Mutating a nanobody against 5'-methylthioadenosine phosphorylase

The target, 5'-methylthioadenosine phosphorylase from Alphaproteobacteria (possibly one domain of it): MKRLIFALAATLTTGTAAADGFVMGAGRWTCEQVLTIAAQAEGSEFEQLAGWLMGFWSHATFQRETRFIDIVEDVGGRGIFDATMGECQRAPGDTQLYIVSRSMIENTK

The starting nanobody: QVQLVESGGGLVQAGGSLRLACIASGRTYTIYEMAWFRQAPGKEREFVAAITIPWGDTYYGESVKGRFTISRDNAKNTVYLQMNRLKPEDTAVYFCAARGYNDNDDLGPEDFDFWGQGTQVTVSS

Structure prediction before any mutation:
């Protein structure tokens, strides 16, 4: 059963925008905010931060090679959280979380 | 930076209990882990207990396991050490230590970046 999704294929022919992204949720927060939330270690913002990070990295594993997937599995959600906080400590305080996260994913090989 | 101030030290009889507190101030949001170390006269600084701030995971030195309990109150930037069934061998200066997020899991004194001035605990027979 092979059916083409003709409407989506037609819309894809218009765009150079495929390289651009749109960030929602905790990914828009700054490193200063993120570190403050991590220090509280509880509450809805802490859960949103942890959930956003795990979701963002989970998606990345569908786009990357087996070595990347193995690293993410080995490091785990807490490890990614802690490593991200470490990068945020080194970044300017107004750096957005998604920028740090994208850089970490890109540099994980 | 981070500053640490210990309190709660004192004199106690063997078998007794004591509760130490360590209050962090400054850039406390950079703290990943807080720990207690102790140093008896003429001895090297010894790991006692540690707790991770975001996760609350605890670690204990073998000589204190089952007798000491580390806990945290993140709202007050405070870590506690509950010391029960104290022995004369527990006599030492107790130091609070802290470190930020890094890749090092080791619990040696060299692995911690910030230190308090220490509080004396003396356990008499």
């Amino acid at each position: 059963m092979k059916r083409l999704i003709f409407a989506l294929a037609a819309t894809l022919t218009t765009g150079t925008a495929a390289a651009d992204g749109f960030v929602m949720g905790a990914g828009r927060w700054t490193c200063e905010q993120v570190l403050t939330i991590a220090a509280q270690a509880e509450g809805s913002e802490f859960e949103q931060l942890a959930g956003w990070l795990m979701g963002f990295w989970s998606h990345a594993t569908f786009q990357r090679e087996t070595r990347f997937i193995d690293i993410v599995e080995d490091v785990g959600g807490r490890g990614i959280f802690d490593a991200t906080m470490g990068e945020c400590q080194r970044a300017p305080g107004d750096t957005q979380l998604y920028i740090v996260s994208r850089s970490m994913i890109e540099n994980t090989k | 930076q981070v500053q640490l101030v210990e309190s709660g030290g004192g004199l106690v009889q063997a078998g007794g209990s004591l509760r130490l507190a360590c209050i962090a101030s400054g850039r406390t949001y950079t703290i990943y882990e807080m720990a207690w170390f102790r140093q008896a006269p003429g001895k090297e600084r010894e790991f006692v207990a540690a707790i991770t701030i975001p996760w609350g995971d605890t670690y204990y030195g073998e000589s204190v396991k089952g007798r000491f309990t580390i806990s945290r109150d993140n709202a007050k930037n405070t870590v506690y050490l509950q010391m029960n069934r104290l022995k004369p061998e527990d006599t030492a200066v107790y130091f609070c230590a802290a470190r930020g997020y890094n890749d090092n899991d080791d619990l040696g004194p060299e692995d911690f970046d910030f230190w308090g001035q220490g509080t004396q605990v003396t356990v008499s027979s």

The site was largely helical, with hydrophobic target residues L35, F46, F81 and M85 alongside charged R78 and D82 and polar Q89. The nanobody met it with all three binding loops: CDR1 (Y29, T30, Y32), CDR2 (W55, D57) and CDR3 (Y101). Numbering is sequential along each chain, and all mutations are in the nanobody. Every structure and verdict on binding here was computed, not measured. The starting design served as the first lead.

1. Y32R, P54Y and Y101L came first. Y32 had hydrogen-bonded to target D82, P54 had grazed the surface, and Y101 had rested on target D82, M85 and Q89. The mutant was inferior by the score and had no reliable pose. Removing two contacting tyrosines may have been costly.

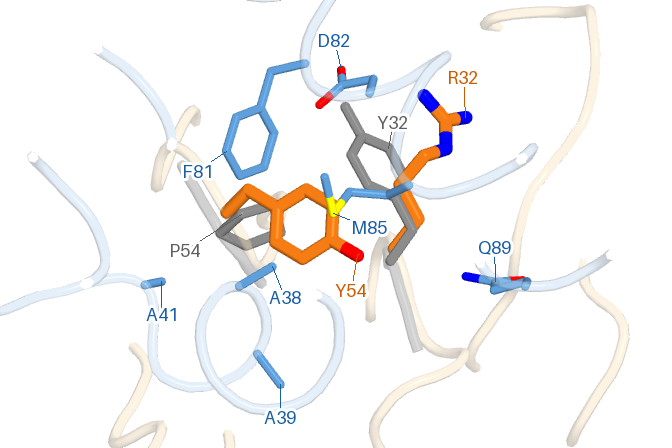
P54Y and Y32R near target A38, F81 and D82, with old side chains gray, new ones orange and target residues blue. Throughout, dashed lines are the polar contacts of just the one model drawn; the text counts only contacts that most of the models share.

2. T30A, P54L and G100Q altered all three loops. T30 had made a backbone hydrogen bond to target Q89, while P54 and G100 had scarcely reached the target. The result scored as far inferior. No dependable pose emerged, though glycine allows backbone shapes that glutamine disfavors, so CDR3 may have been strained.

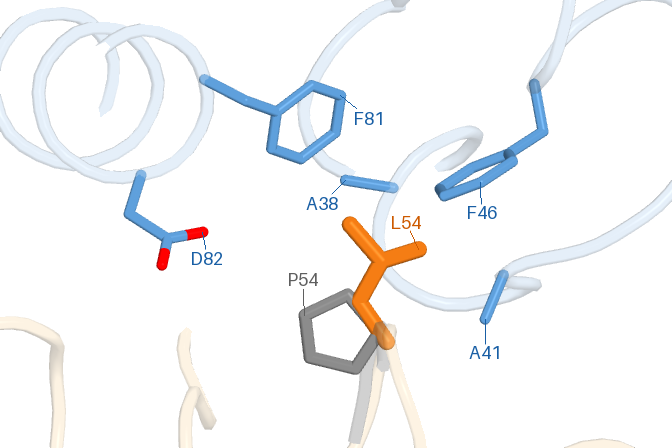
P54L, laid onto the earlier design's pose, near target A38, F46 and D82.

3. T30N, G100Q and Y101W replaced three residues that had touched target Q89, G100 only faintly. By the score, this mutant was far inferior. Its placement was uncertain, leaving no contacts to explain the drop.

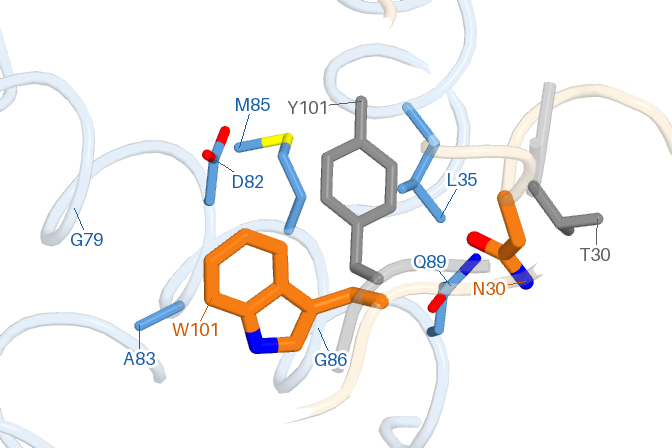
Y101W and T30N, laid onto the earlier design's pose, near target D82, M85 and Q89.

4. Y29M changed a single CDR1 residue, which had packed against target L35. It proved superior by the score and became the current lead. M29 still met L35, while T30 traded its backbone hydrogen bond for packing on target Q89. Flexible, nonpolar methionine may fit against leucine better than a rigid ring does.

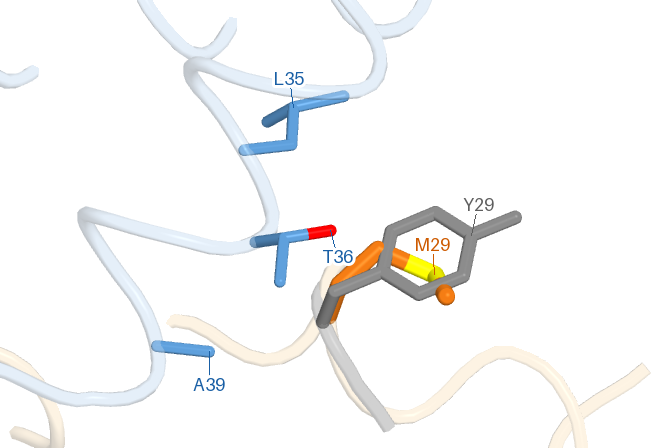
Y29M near target L35, T36 and A39.

5. Y32S, G100S and Y101F altered both tyrosines lying on target D82 and the glycine near target Q89. The score rated the mutant far inferior to the current lead, and no trustworthy pose was found. Losing the ring at 32, the hydroxyl at 101 or the glycine's flexibility could each have contributed.

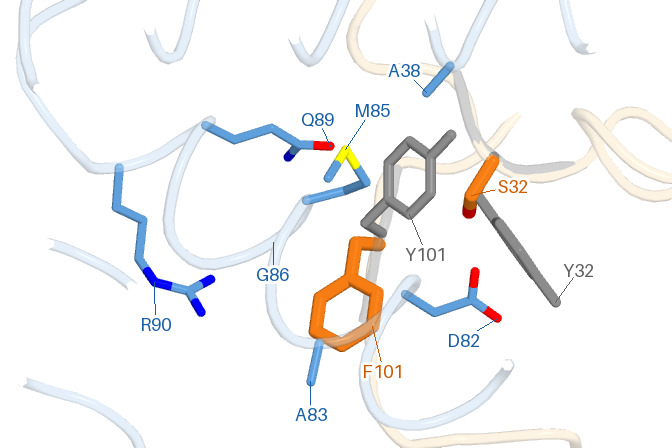
Y101F and Y32S, laid onto the earlier design's pose, near target D82, G86 and Q89.

6. T30N, M34V and P54V were combined. In the current lead, T30 had packed on target Q89 and P54 on target F46, while M34 had no lasting contact. Superior by the score, this mutant took over as the current lead. N30 kept Q89, V54 reached target A38 as well as F46, and Y101 added target G86, although Y32 lost its hydrogen bond. Broader nonpolar packing may have helped, but no mutation was isolated.

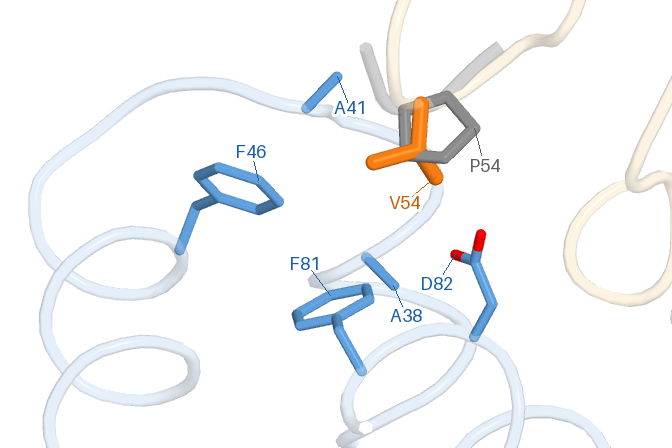
P54V near target A38, F46 and F81.

7. N30Y, E33I and V54Y followed. N30 had touched target Q89, V54 had touched target A38 and F46, and E33 had no steady partner. The combination scored as superior and became the current lead. Y30 spanned target L35 and Q89, with a backbone hydrogen bond to the latter, and Y54 covered target A38, F81 and M85. I33 made no steady contact. Y32 regained its hydrogen bond, while Y101 gave up target M85 and Q89 and gained A83. The new rings plausibly buried more hydrophobic surface. Y54 had also appeared in the first mutant, so its setting seemed to matter.

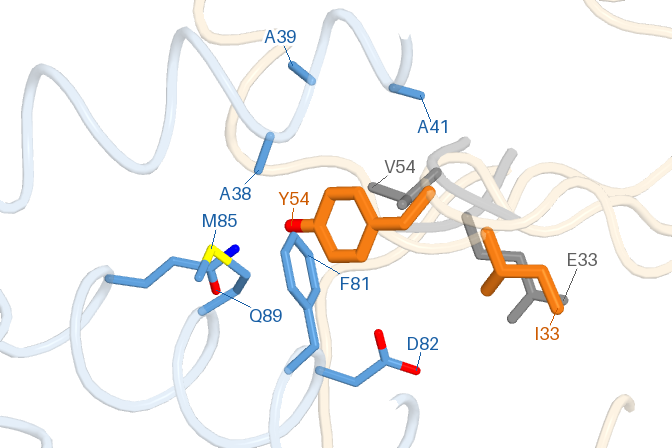
V54Y and E33I, with target A38, F81 and M85.

8. M29N, Y32Q and D103M changed the residues on target L35 and D82, plus a CDR3 residue without a steady contact. This mutant was inferior by the score. N29 still touched L35, Q32 hydrogen-bonded to the backbone of D82, and M103 found no partner. A polar amide probably suits leucine less well than methionine does.

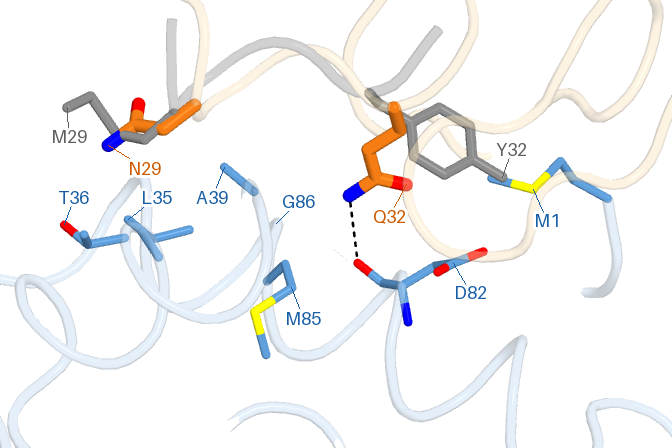
M29N and Y32Q near target L35, D82 and M85.

9. Y30H, W55Y and Y101T shrank three aromatics. Y30 had covered target L35 and Q89, and Y101 target D82, A83 and G86. W55 had packed on target F46, R78 and F81 while hydrogen-bonding to D82. The outcome was far inferior by the score, with no reliable pose. Too much packing may have gone at once.

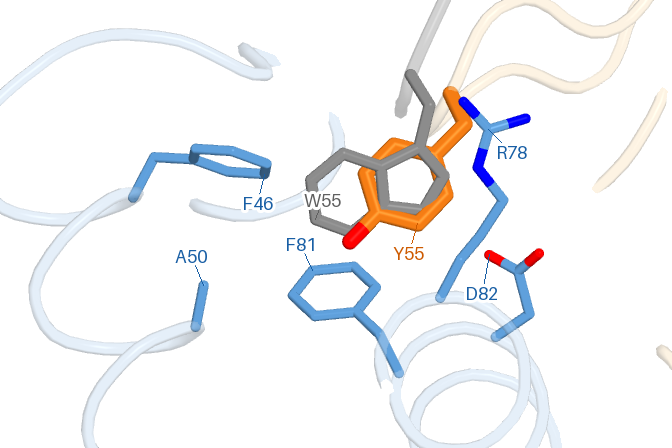
W55Y near target F46, R78, F81 and D82.

10. Y32W, W55F and D103Y replaced both residues hydrogen-bonded to target D82, along with the unpartnered D103. The mutant scored as far inferior and could not be placed with confidence. Phenylalanine lacks tryptophan's ring NH, so one possible cause was a lost hydrogen bond.

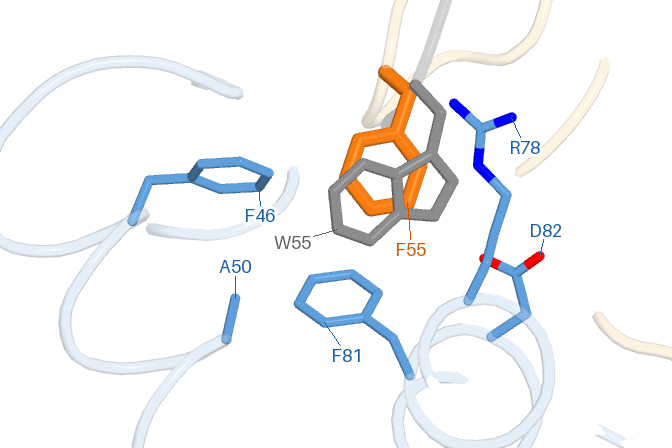
W55F near target F46, R78 and D82.

11. M29Y and Y30T restored the starting residues where the current lead touched target L35 and Q89, and D111E changed a position with no lasting contact. The score judged this far inferior. Y29 met L35 and T30 held Q89, but position 30 no longer reached L35. That loss, together with undoing Y29M, probably contributed.

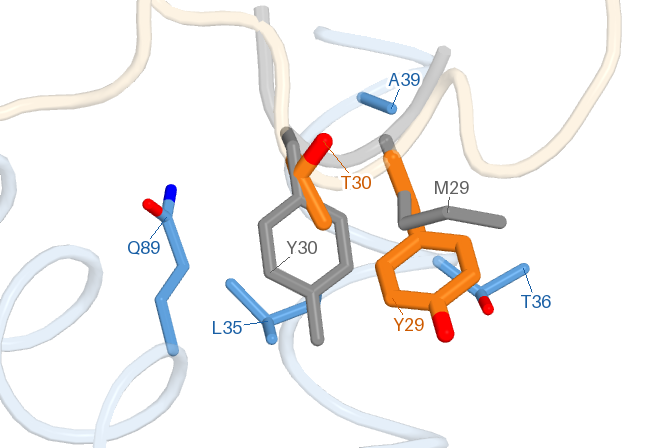
M29Y and Y30T near target L35 and Q89.

12. Y32W, I33Q and D57E involved the tyrosine on target D82, a residue without steady contact, and the aspartate salt-bridged to target R78. This mutant was far inferior by the score. Yet W32 kept the packing and hydrogen bond, E57 kept the salt bridge, and Q33 stayed unpartnered. The contacts did not explain the drop.

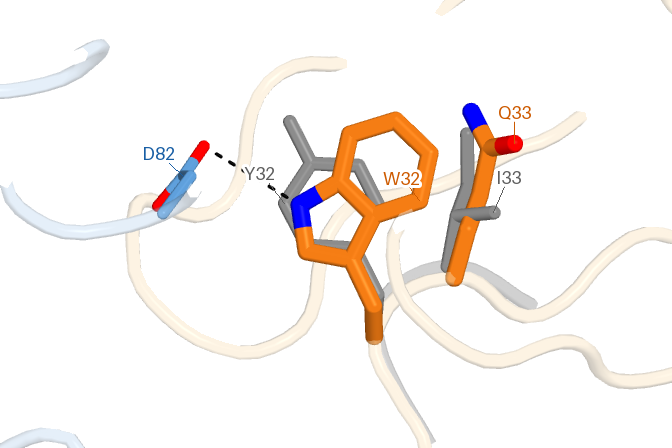
Y32W and I33Q, with target D82.

13. M29Y, Y30T and Y54V returned to earlier residues at positions covering target L35, Q89, A38, F81 and M85. Against the current lead, the mutant scored as far inferior. Y29 kept L35, but T30 only brushed Q89 and V54 packed on target F46 alone. Y32 lost its hydrogen bond, and Y101 exchanged target A83 for M85. Reduced coverage was a likely cause.

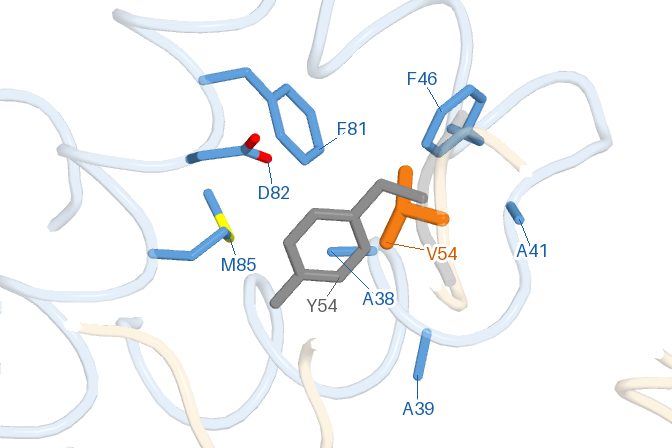
Y54V near target A38, F46, F81 and M85.

14. W55R, Y101F and D103L changed the tryptophan on target F46, R78 and F81, the tyrosine on target D82, A83 and G86, and the unpartnered D103. By the score the result was far inferior, and its pose was unresolved. Arginine at 55 may have been repelled by R78.

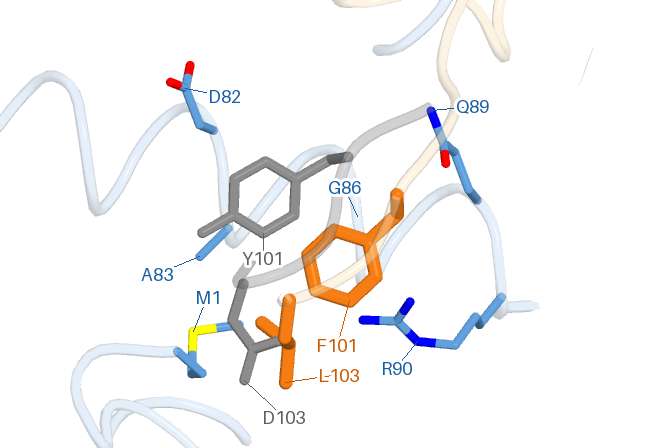
Y101F and D103L, laid onto the earlier design's pose, near target D82, A83 and G86.

15. Y30G, W55F and Y101H altered the aromatics on target L35, F81 and G86, respectively. The mutant was far inferior by the score, with no credible pose. All three replacements were smaller, which suggested lost packing.

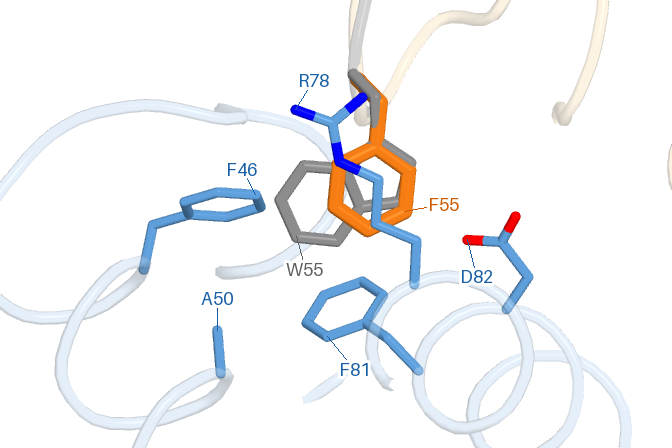
W55F, laid onto the earlier design's pose, near target F46, F81 and D82.

16. Y30R, Y54L and D57P replaced the tyrosines on target L35 and F81 and the partner of target R78. The score placed this mutant far below the current lead. No firm pose was available, but proline cannot form a salt bridge and may have distorted CDR2.

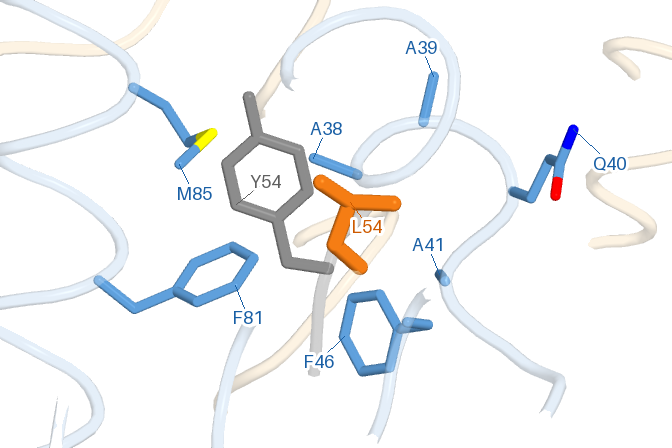
Y54L, laid onto the earlier design's pose, near target A38, F81 and M85.

The best design was mutant 7, carrying Y29M, T30Y, E33I, M34V and P54Y. It was far superior to the start by the score, and its predicted interface was moderately confident.

Its sequence: QVQLVESGGGLVQAGGSLRLACIASGRTMYIYIVAWFRQAPGKEREFVAAITIYWGDTYYGESVKGRFTISRDNAKNTVYLQMNRLKPEDTAVYFCAARGYNDNDDLGPEDFDFWGQGTQVTVSS

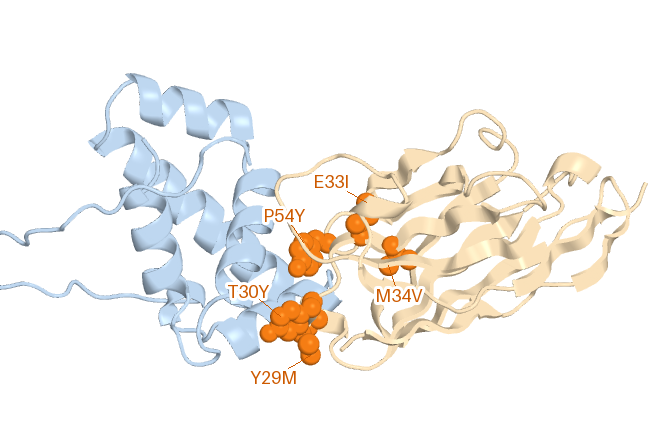
The final complex, with the target pale blue, the nanobody pale orange and side chains differing from the start as orange spheres.

For this target, the predictions favored a flexible nonpolar side chain at nanobody position 29 against target L35, the only gain traced to one mutation. They also favored tyrosines at 30, spanning target L35 and Q89, and at 54, covering target A38, F81 and M85. Around target D82, they favored keeping Y32, Y101 and W55, whose large ring also covered target F46, R78 and F81. D57 supplied the negative charge for R78, and framework N74 hydrogen-bonded to the backbone of target Q40.

The predictions argued against shrinking these aromatics or replacing Y32, W55, D57, G100 or Y101, even conservatively. Every mutant that did so was inferior, although each carried several mutations, so no single position was shown to be essential.